# Tuning a minibinder against ribosomal protein L38e

The target was the archaeal 50S ribosomal protein L38e.

Target sequence: MFYSTINPARCPDRPMPAEISNTDKFITLSETASECRVKRQKDIVKLKLRTPRQLYTYKVKVERADDIIRRLKCEIVEV

Starting binder sequence: GPPKEELSDDEIEDAVDQLVIDLEQASPAQAVRIINYYQSWWTEYSMRKILELALKEIKDKNIRAIIIAALNQL

The predicted pose of the binder on its target:
């Protein structure tokens, strides 16, 4: 995680992926991503978008996952 | 200082994924700094789990050695 120009009072961010809760935003971010890793769990699918600056996660219901994955603009890797 | 945070298993997995990305292009010196930063946030117990899981995914022998050294110091 790169701590470059962002932090004024220097309260560094938790070293965790950023969560996304908006499908359109996630798809737009996928345009800059090198890959999206798909982790299928019992009731949800966790999508992990790898961009140059940050890992983003998006938790979606199983029934919605394939439609969202079809719309992504990067390589898909099932994990 | 403030008490360190203990993570759930799901949060540990997320932290591992972020650590693996952070280490992907790190030099050995950068890797030490990144791991120290993670240790400043998480309890010894959570950090041990994070490092053990990251070691399963990381192949670079120099980075692996740094992770092992960090584990030995916990």
């Amino acid at each position: 995680m790169f701590y470059s120009t962002i932090n004024p009072a220097r309260c560094p961010d938790r070293p965790m992926p950023a969560e996304i809760s908006n499908t359109d935003k996630f798809i737009t971010l996928s345009e800059t991503a090198s890959e999206c890793r798909v982790k299928r769990q019992k009731d949800i699918v966790k999508l992990k978008l790898r961009t140059p600056r940050q890992l983003y996660t998006y938790k979606v219901k199983v029934e919605r996952a394939d439609d969202i994955i079809r719309r992504l603009k990067c390589e898909i890797v099932e994990v | 200082g403030p008490p360190k945070e203990e993570l759930s298993d799901d949060e540990i997995e997320d932290a591992v994924d972020q650590l693996v990305i952070d280490l992907e292009q790190a030099s050995p010196a950068q890797a030490v700094r990144i791991i120290n930063y993670y240790q400043s946030w998480w309890t010894e117990y959570s950090m041990r789990k994070i490092l053990e899981l990251a070691l399963k995914e990381i192949k670079d022998k120099n980075i692996r050695a740094i992770i092992i050294a960090a584990l030995n110091q916990l």

All structures and effects on binding described here were computational predictions, not measurements.

## The acidic face of helix 1

The first variant, E11Q, changed a binder glutamate that rested against the target's M16. It was predicted to leave the binder about as able to bind as before, so the starting design remained the current lead. Q11 still touched M16, suggesting that this contact did not need a charge.

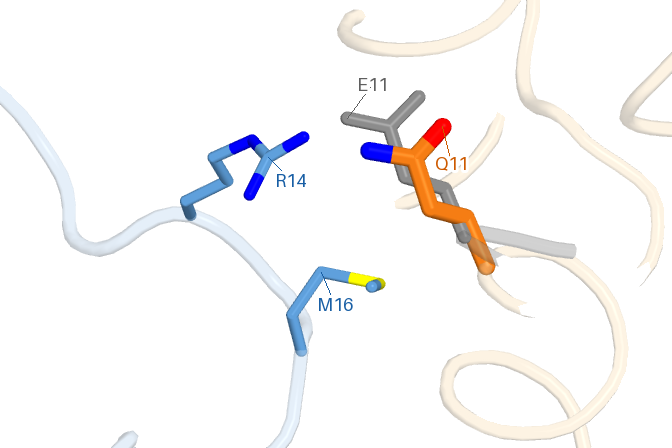
E11Q, with the old side chain in gray, the new one in orange and target residues R14 and M16 in blue. These views use one predicted model apiece and draw its polar contacts as dashes; the text follows the consensus of the predictions, so the two can differ.

D14T replaced a binder aspartate that lay against the target's P17 and formed a salt bridge with its K46. There was reason to expect much weaker binding. The binder could not be placed reliably, probably because neutral threonine could not replace the charge pairing with lysine.

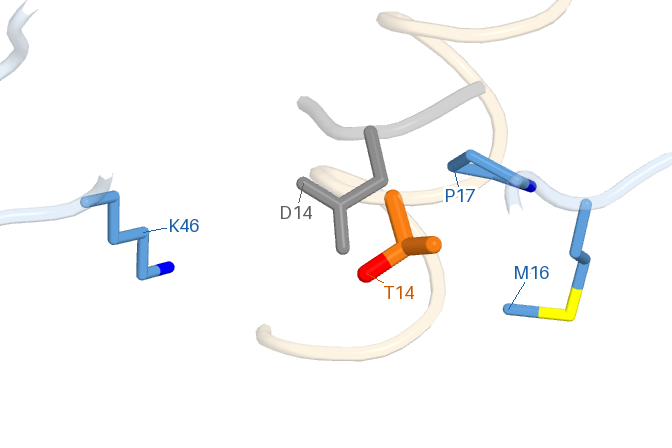
D14T beside target residues M16, P17 and K46.

D14L put a hydrophobic side chain at the same site. It greatly weakened predicted binding. No dependable binding arrangement emerged, and leucine presumably offered nothing to the charged tip of the target's K46.

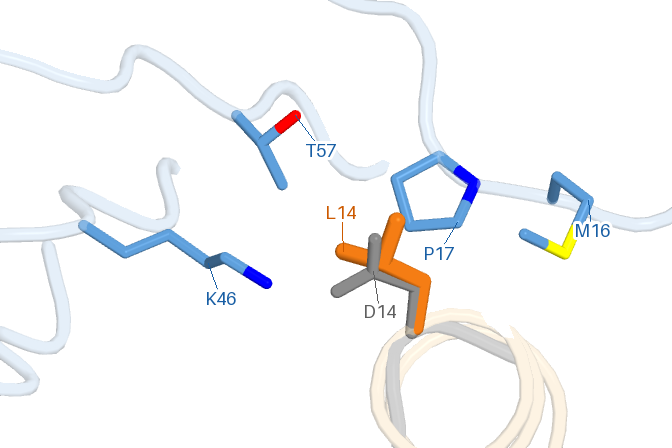
D14L laid onto the earlier pose, with target residues M16, P17, K46 and T57.

D14Y exchanged that aspartate for an aromatic ring. Following this mutation, the binder was expected to bind far more weakly. Its placement was again uncertain, consistent with a need for charge that extra bulk could not meet.

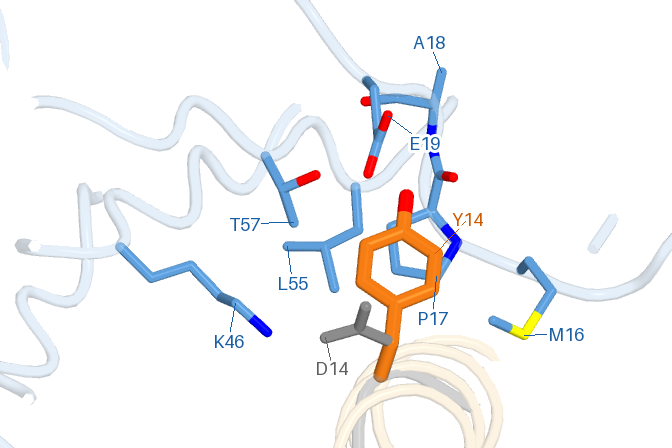
D14Y laid onto the earlier pose, near target residues including P17, K46 and L55.

E11Y brought tyrosine to the binder position touching the target's M16. This variant was predicted to be less able to bind. Y11 kept that contact, so the contacts alone did not explain the loss.

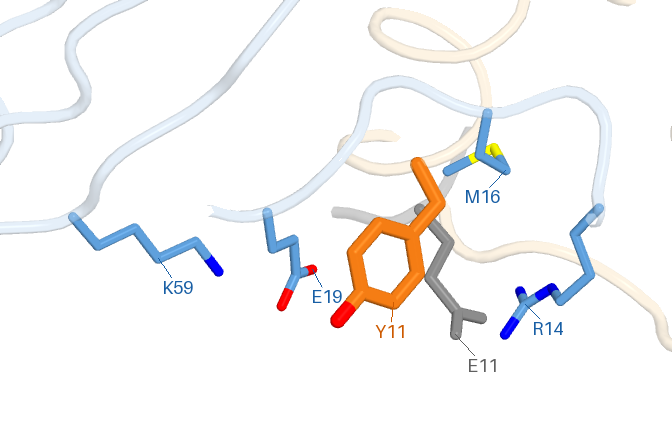
E11Y with target residues R14, M16, E19 and K59.

E11D shortened the same glutamate by one carbon. There was reason to expect neither stronger nor weaker binding. D11 still reached the target's M16, and the position appeared to accept polar side chains of modest size.

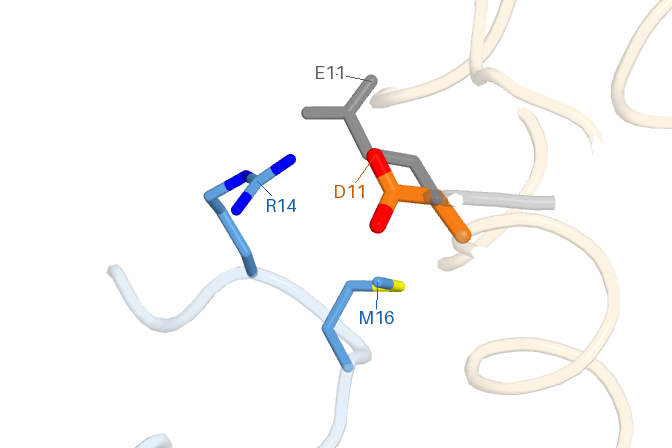
E11D beside target residues R14 and M16.

D17V removed a binder aspartate that leaned on the target's K48 and formed a salt bridge with it. The mutation weakened predicted binding. The modelled complex was unreliable, but losing the charge pair was a plausible cause.

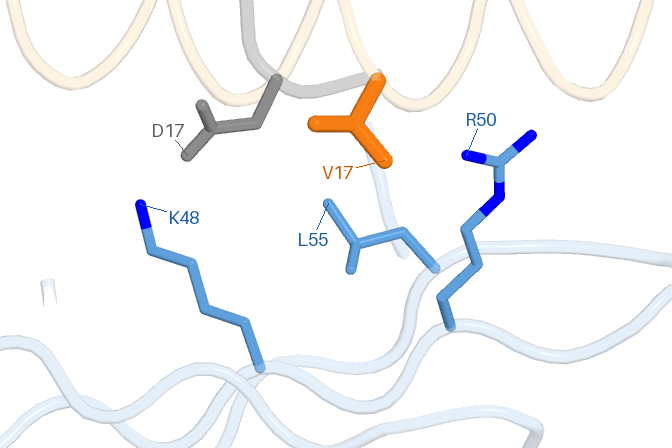
D17V with target residues K48, R50 and L55.

D14Q and A15F together changed the binder's partner for the target's K46 and an alanine that grazed the target's P15, M16 and P17. Afterward, the binder was expected to bind much more weakly. No trustworthy pose was found. The lost charge may have been enough, although the bulky phenylalanine could also have contributed.

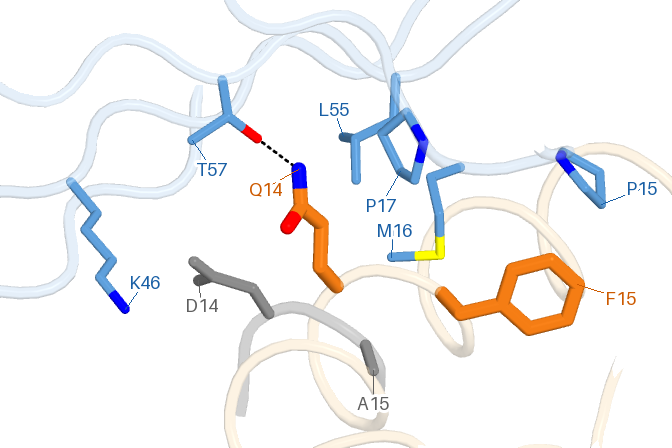
D14Q and A15F near target residues including P15, M16, P17 and K46.

D17A cut the binder aspartate facing the target's K48 down to a methyl group. The variant was predicted to leave the binder less able to bind. Its pose was uncertain, as with valine, and the shared result pointed to missing charge more than to crowding.

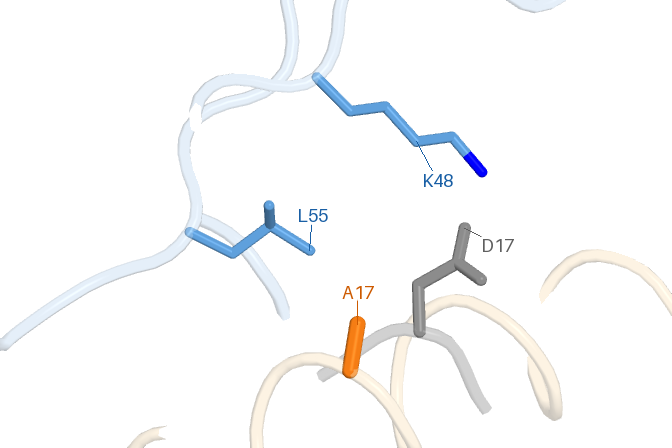
D17A beside target residues K48 and L55.

E11F and D17W put aromatic rings in place of the binder acids touching the target's M16 and K48. There was reason to expect far weaker binding, and the starting design was still the current lead. The binder had no convincing placement. Either mutation could have hurt, since each resembled an earlier unfavorable change.

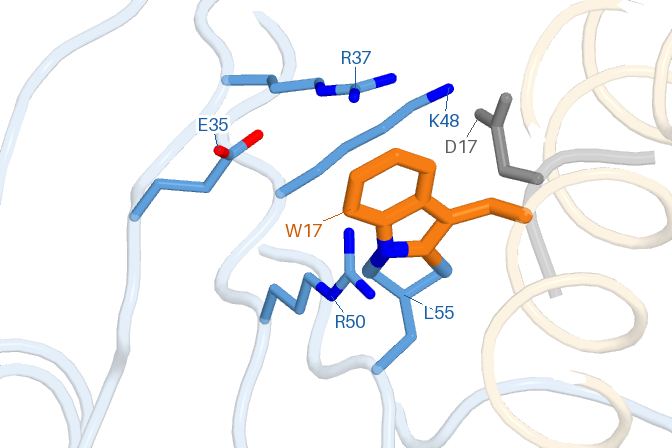
D17W with target residues E35, R37, K48, R50 and L55.

## Around the target's R37, K48 and R53

E57F, in the binder's helix 3, replaced a glutamate that only brushed the target's R37. It had essentially no effect on predicted binding and was not kept. F57 made no lasting target contact, so little seemed to have been lost or gained.

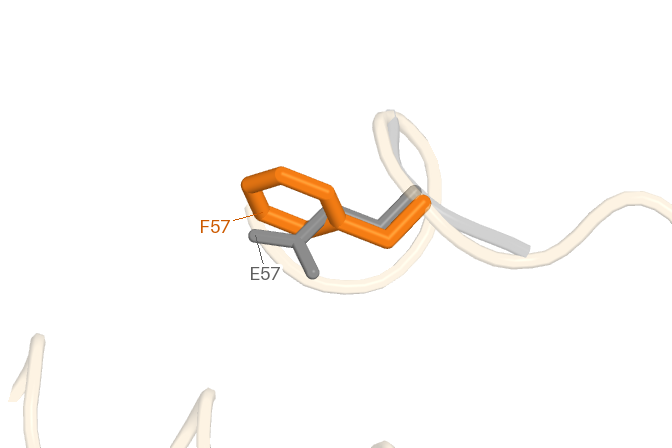
E57F, with the old binder laid onto the new pose and no target residue close enough to draw.

D17E lengthened the binder acid paired with the target's K48. Following this mutation, the binder was predicted to bind more strongly, and the variant became the current lead. E17 kept the salt bridge and reached the target's L55, while the binder's I21 gained contact with the target's R53. The extra methylene probably improved packing without giving up the charge.

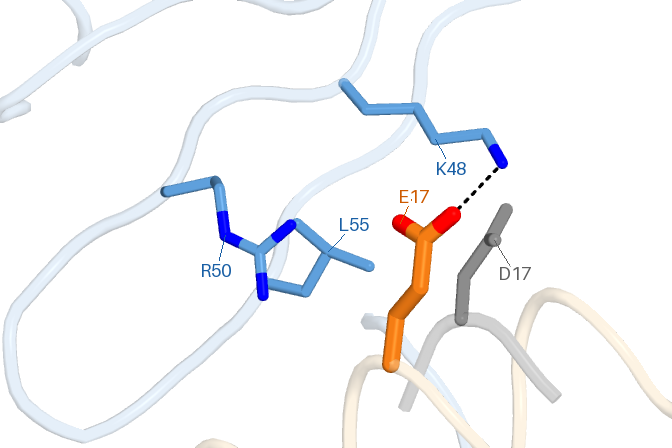
D17E with target residues K48, R50 and L55.

D22E, added on top of D17E, extended a helix 1 aspartate that skimmed the target's Y3 and R53. The variant was predicted to be better able to bind and took over as the current lead. E22 lay against Y3 and hydrogen-bonded to it, a gain plausibly due to its longer reach.

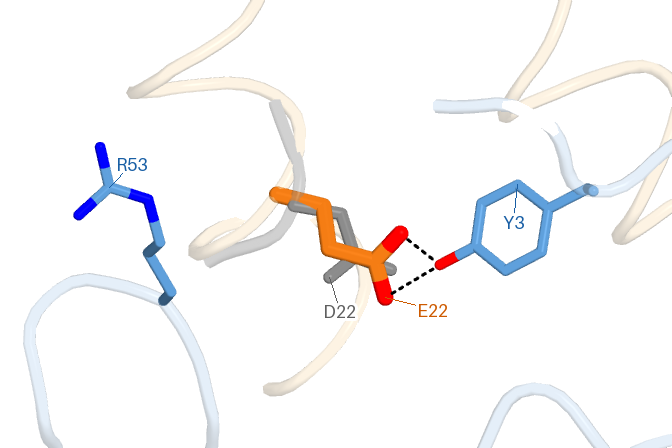
D22E with target residues Y3 and R53, the old binder laid onto the new pose.

## Behind the contact surface

Y45N and I66V altered residues in the binder's helices 3 and 4, neither in steady contact with the target. There was reason to expect about the same binding, and the pair was not carried forward. The new residues also made no lasting target contact, which may explain the lack of effect.

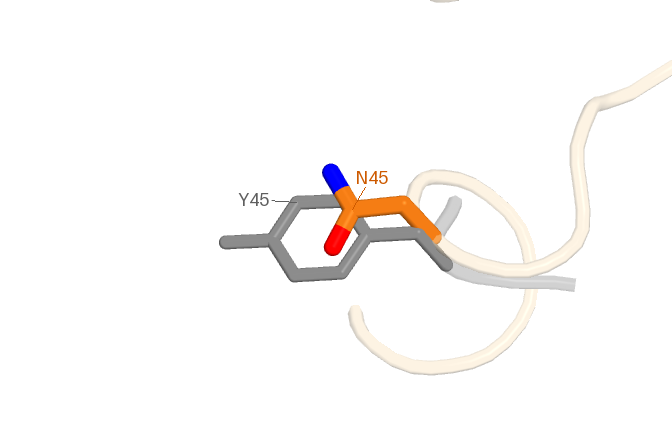
Y45N, with no target residue near enough to show.

V16A in the binder's helix 1 was then combined with I66V, trimming two side chains that did not consistently touch the target. The pair improved predicted binding and joined D17E and D22E in the current lead. Neither new residue engaged the target, but the binder's E57 gained a salt bridge with the target's R37. Meanwhile, the target's Y3 lost its hydrogen bond to binder E22 and its packing with binder Y37. Smaller side chains may have let the helices settle differently, although neither mutation was tested alone.

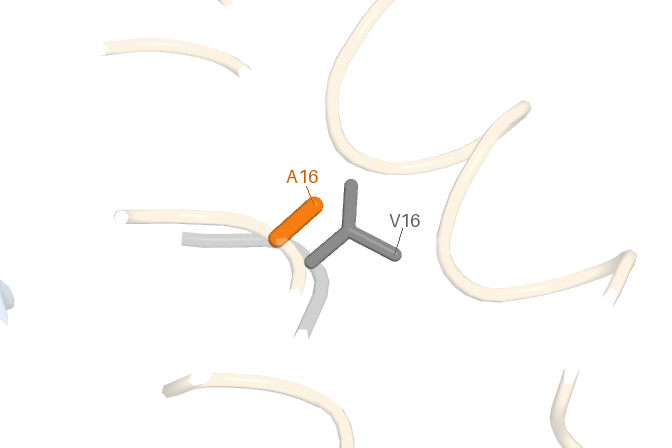
V16A, with no target residue within drawing range.

## Salt bridges and packing across the interface

E17D and E57K changed two binder glutamates that by now both paired with the target's R37; E17 also contacted the target's K48 and L55. Following these mutations, the binder was expected to bind far more weakly than the current lead. D17 kept only the K48 salt bridge, and K57 put a positive charge near R37. Shorter reach and repulsion may both have contributed.

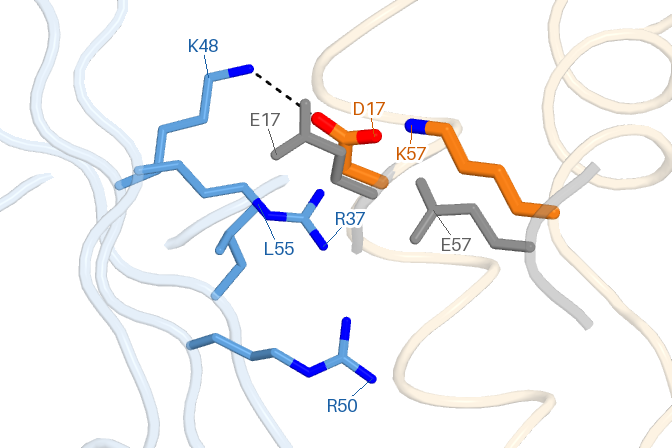
E17D and E57K with target residues R37, K48, R50 and L55.

Q18L replaced a binder glutamine that touched the target's M16, P17 and Q54 and hydrogen-bonded to Q54 and the L55 backbone. The variant was predicted to bind about as well and was not kept. L18 nestled against the target's P15, M16 and Q54. Elsewhere, binder Q30 met target F2, while binder E17 lost contact with L55. New nonpolar packing may have offset the missing hydrogen bonds.

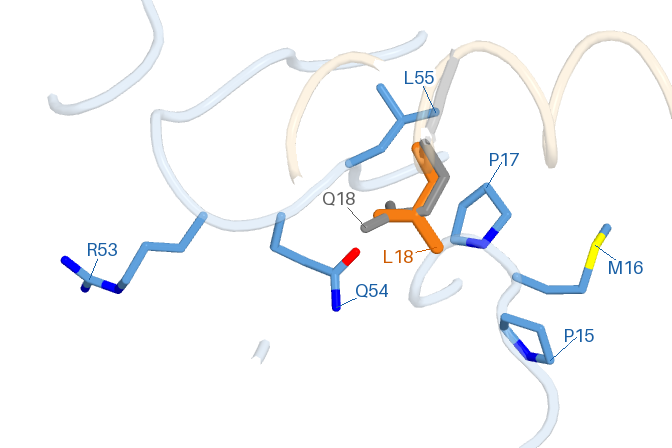
Q18L near target residues including P15, M16, Q54 and L55.

I21Y and W42F changed the binder isoleucine lying against the target's R50, R53, Q54 and L55, and the loop tryptophan covering the target's R14, P15 and M16. There was reason to expect much weaker binding. Y21 kept those contacts and added hydrogen bonds to the target backbone at T51, P52 and Q54, but F42 touched only P15. The binder's D10 and E13 lost salt bridges to the target's K39 and K48, respectively, although binder E11 gained one with target R14. The losses apparently outweighed the gains, but neither mutation could be singled out.

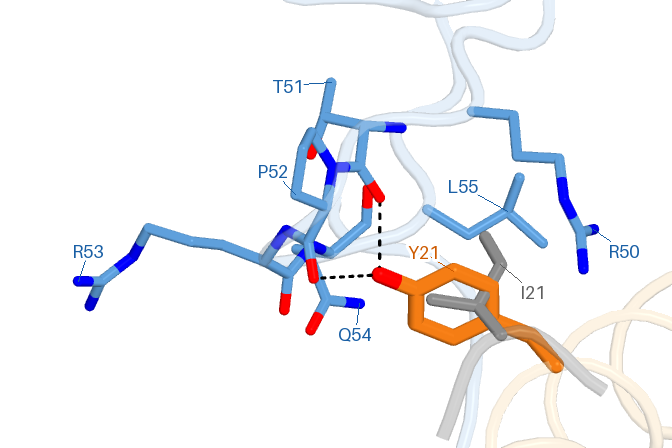
I21Y with target residues R50 through L55.

D14A removed the binder carboxylate that, in the current lead, bridged the target's K46 and K48 beside P17. It sharply weakened predicted binding. A14 still touched P17, but both salt bridges vanished, as did links from binder D10, E13 and E17 to target Q41, K48 and R37, respectively. D14 therefore seemed to anchor a wider polar network.

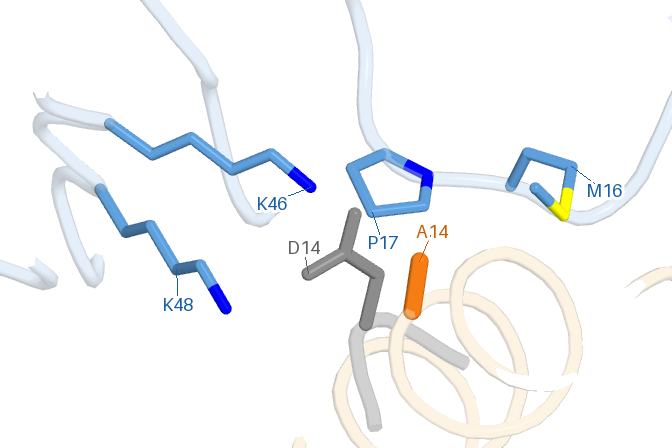
D14A with target residues M16, P17, K46 and K48.

## The interface as a whole

The best design carried V16A, D17E, D22E and I66V, and was predicted to bind far better than the start, with a confidently modelled interface.

Final binder sequence: GPPKEELSDDEIEDAAEQLVIELEQASPAQAVRIINYYQSWWTEYSMRKILELALKEIKDKNIRAVIIAALNQL

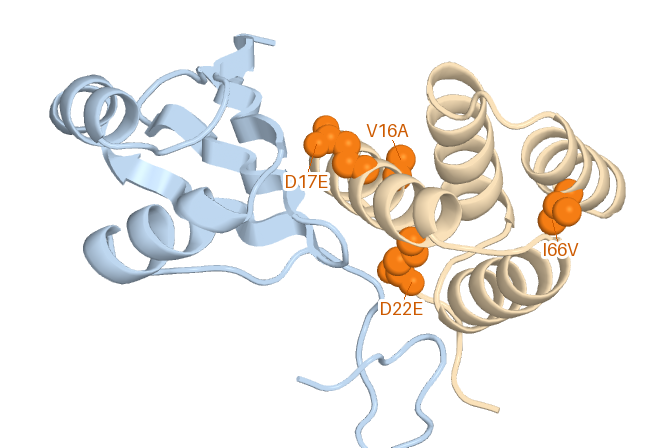
The final complex, with the target in pale blue, the binder in pale orange and the mutated side chains as orange spheres.

The predictions favored an acidic binder helix, with D10, E13, D14, E17 and E24 facing the target's basic R37, K39, K46, K48 and R50. Binder position 14 did best with aspartate and position 17 with glutamate, while the binder's E5 and E57 paired with the target's R14 and R37.

The favored packing set binder I21 against the target's R50 and R53 to L55, and binder Y37, Y38, W41 and W42 around the target loop containing P15. Binder position 11 tolerated glutamate, aspartate or glutamine, and position 18 glutamine or leucine. Glutamate at 22 and the smaller pair at 16 and 66 were also favored, despite lacking steady target contacts in the final model.

The predictions argued against giving the binder neutral residues at 14 or 17, tyrosine at 11, or the combinations E17D with E57K and I21Y with W42F.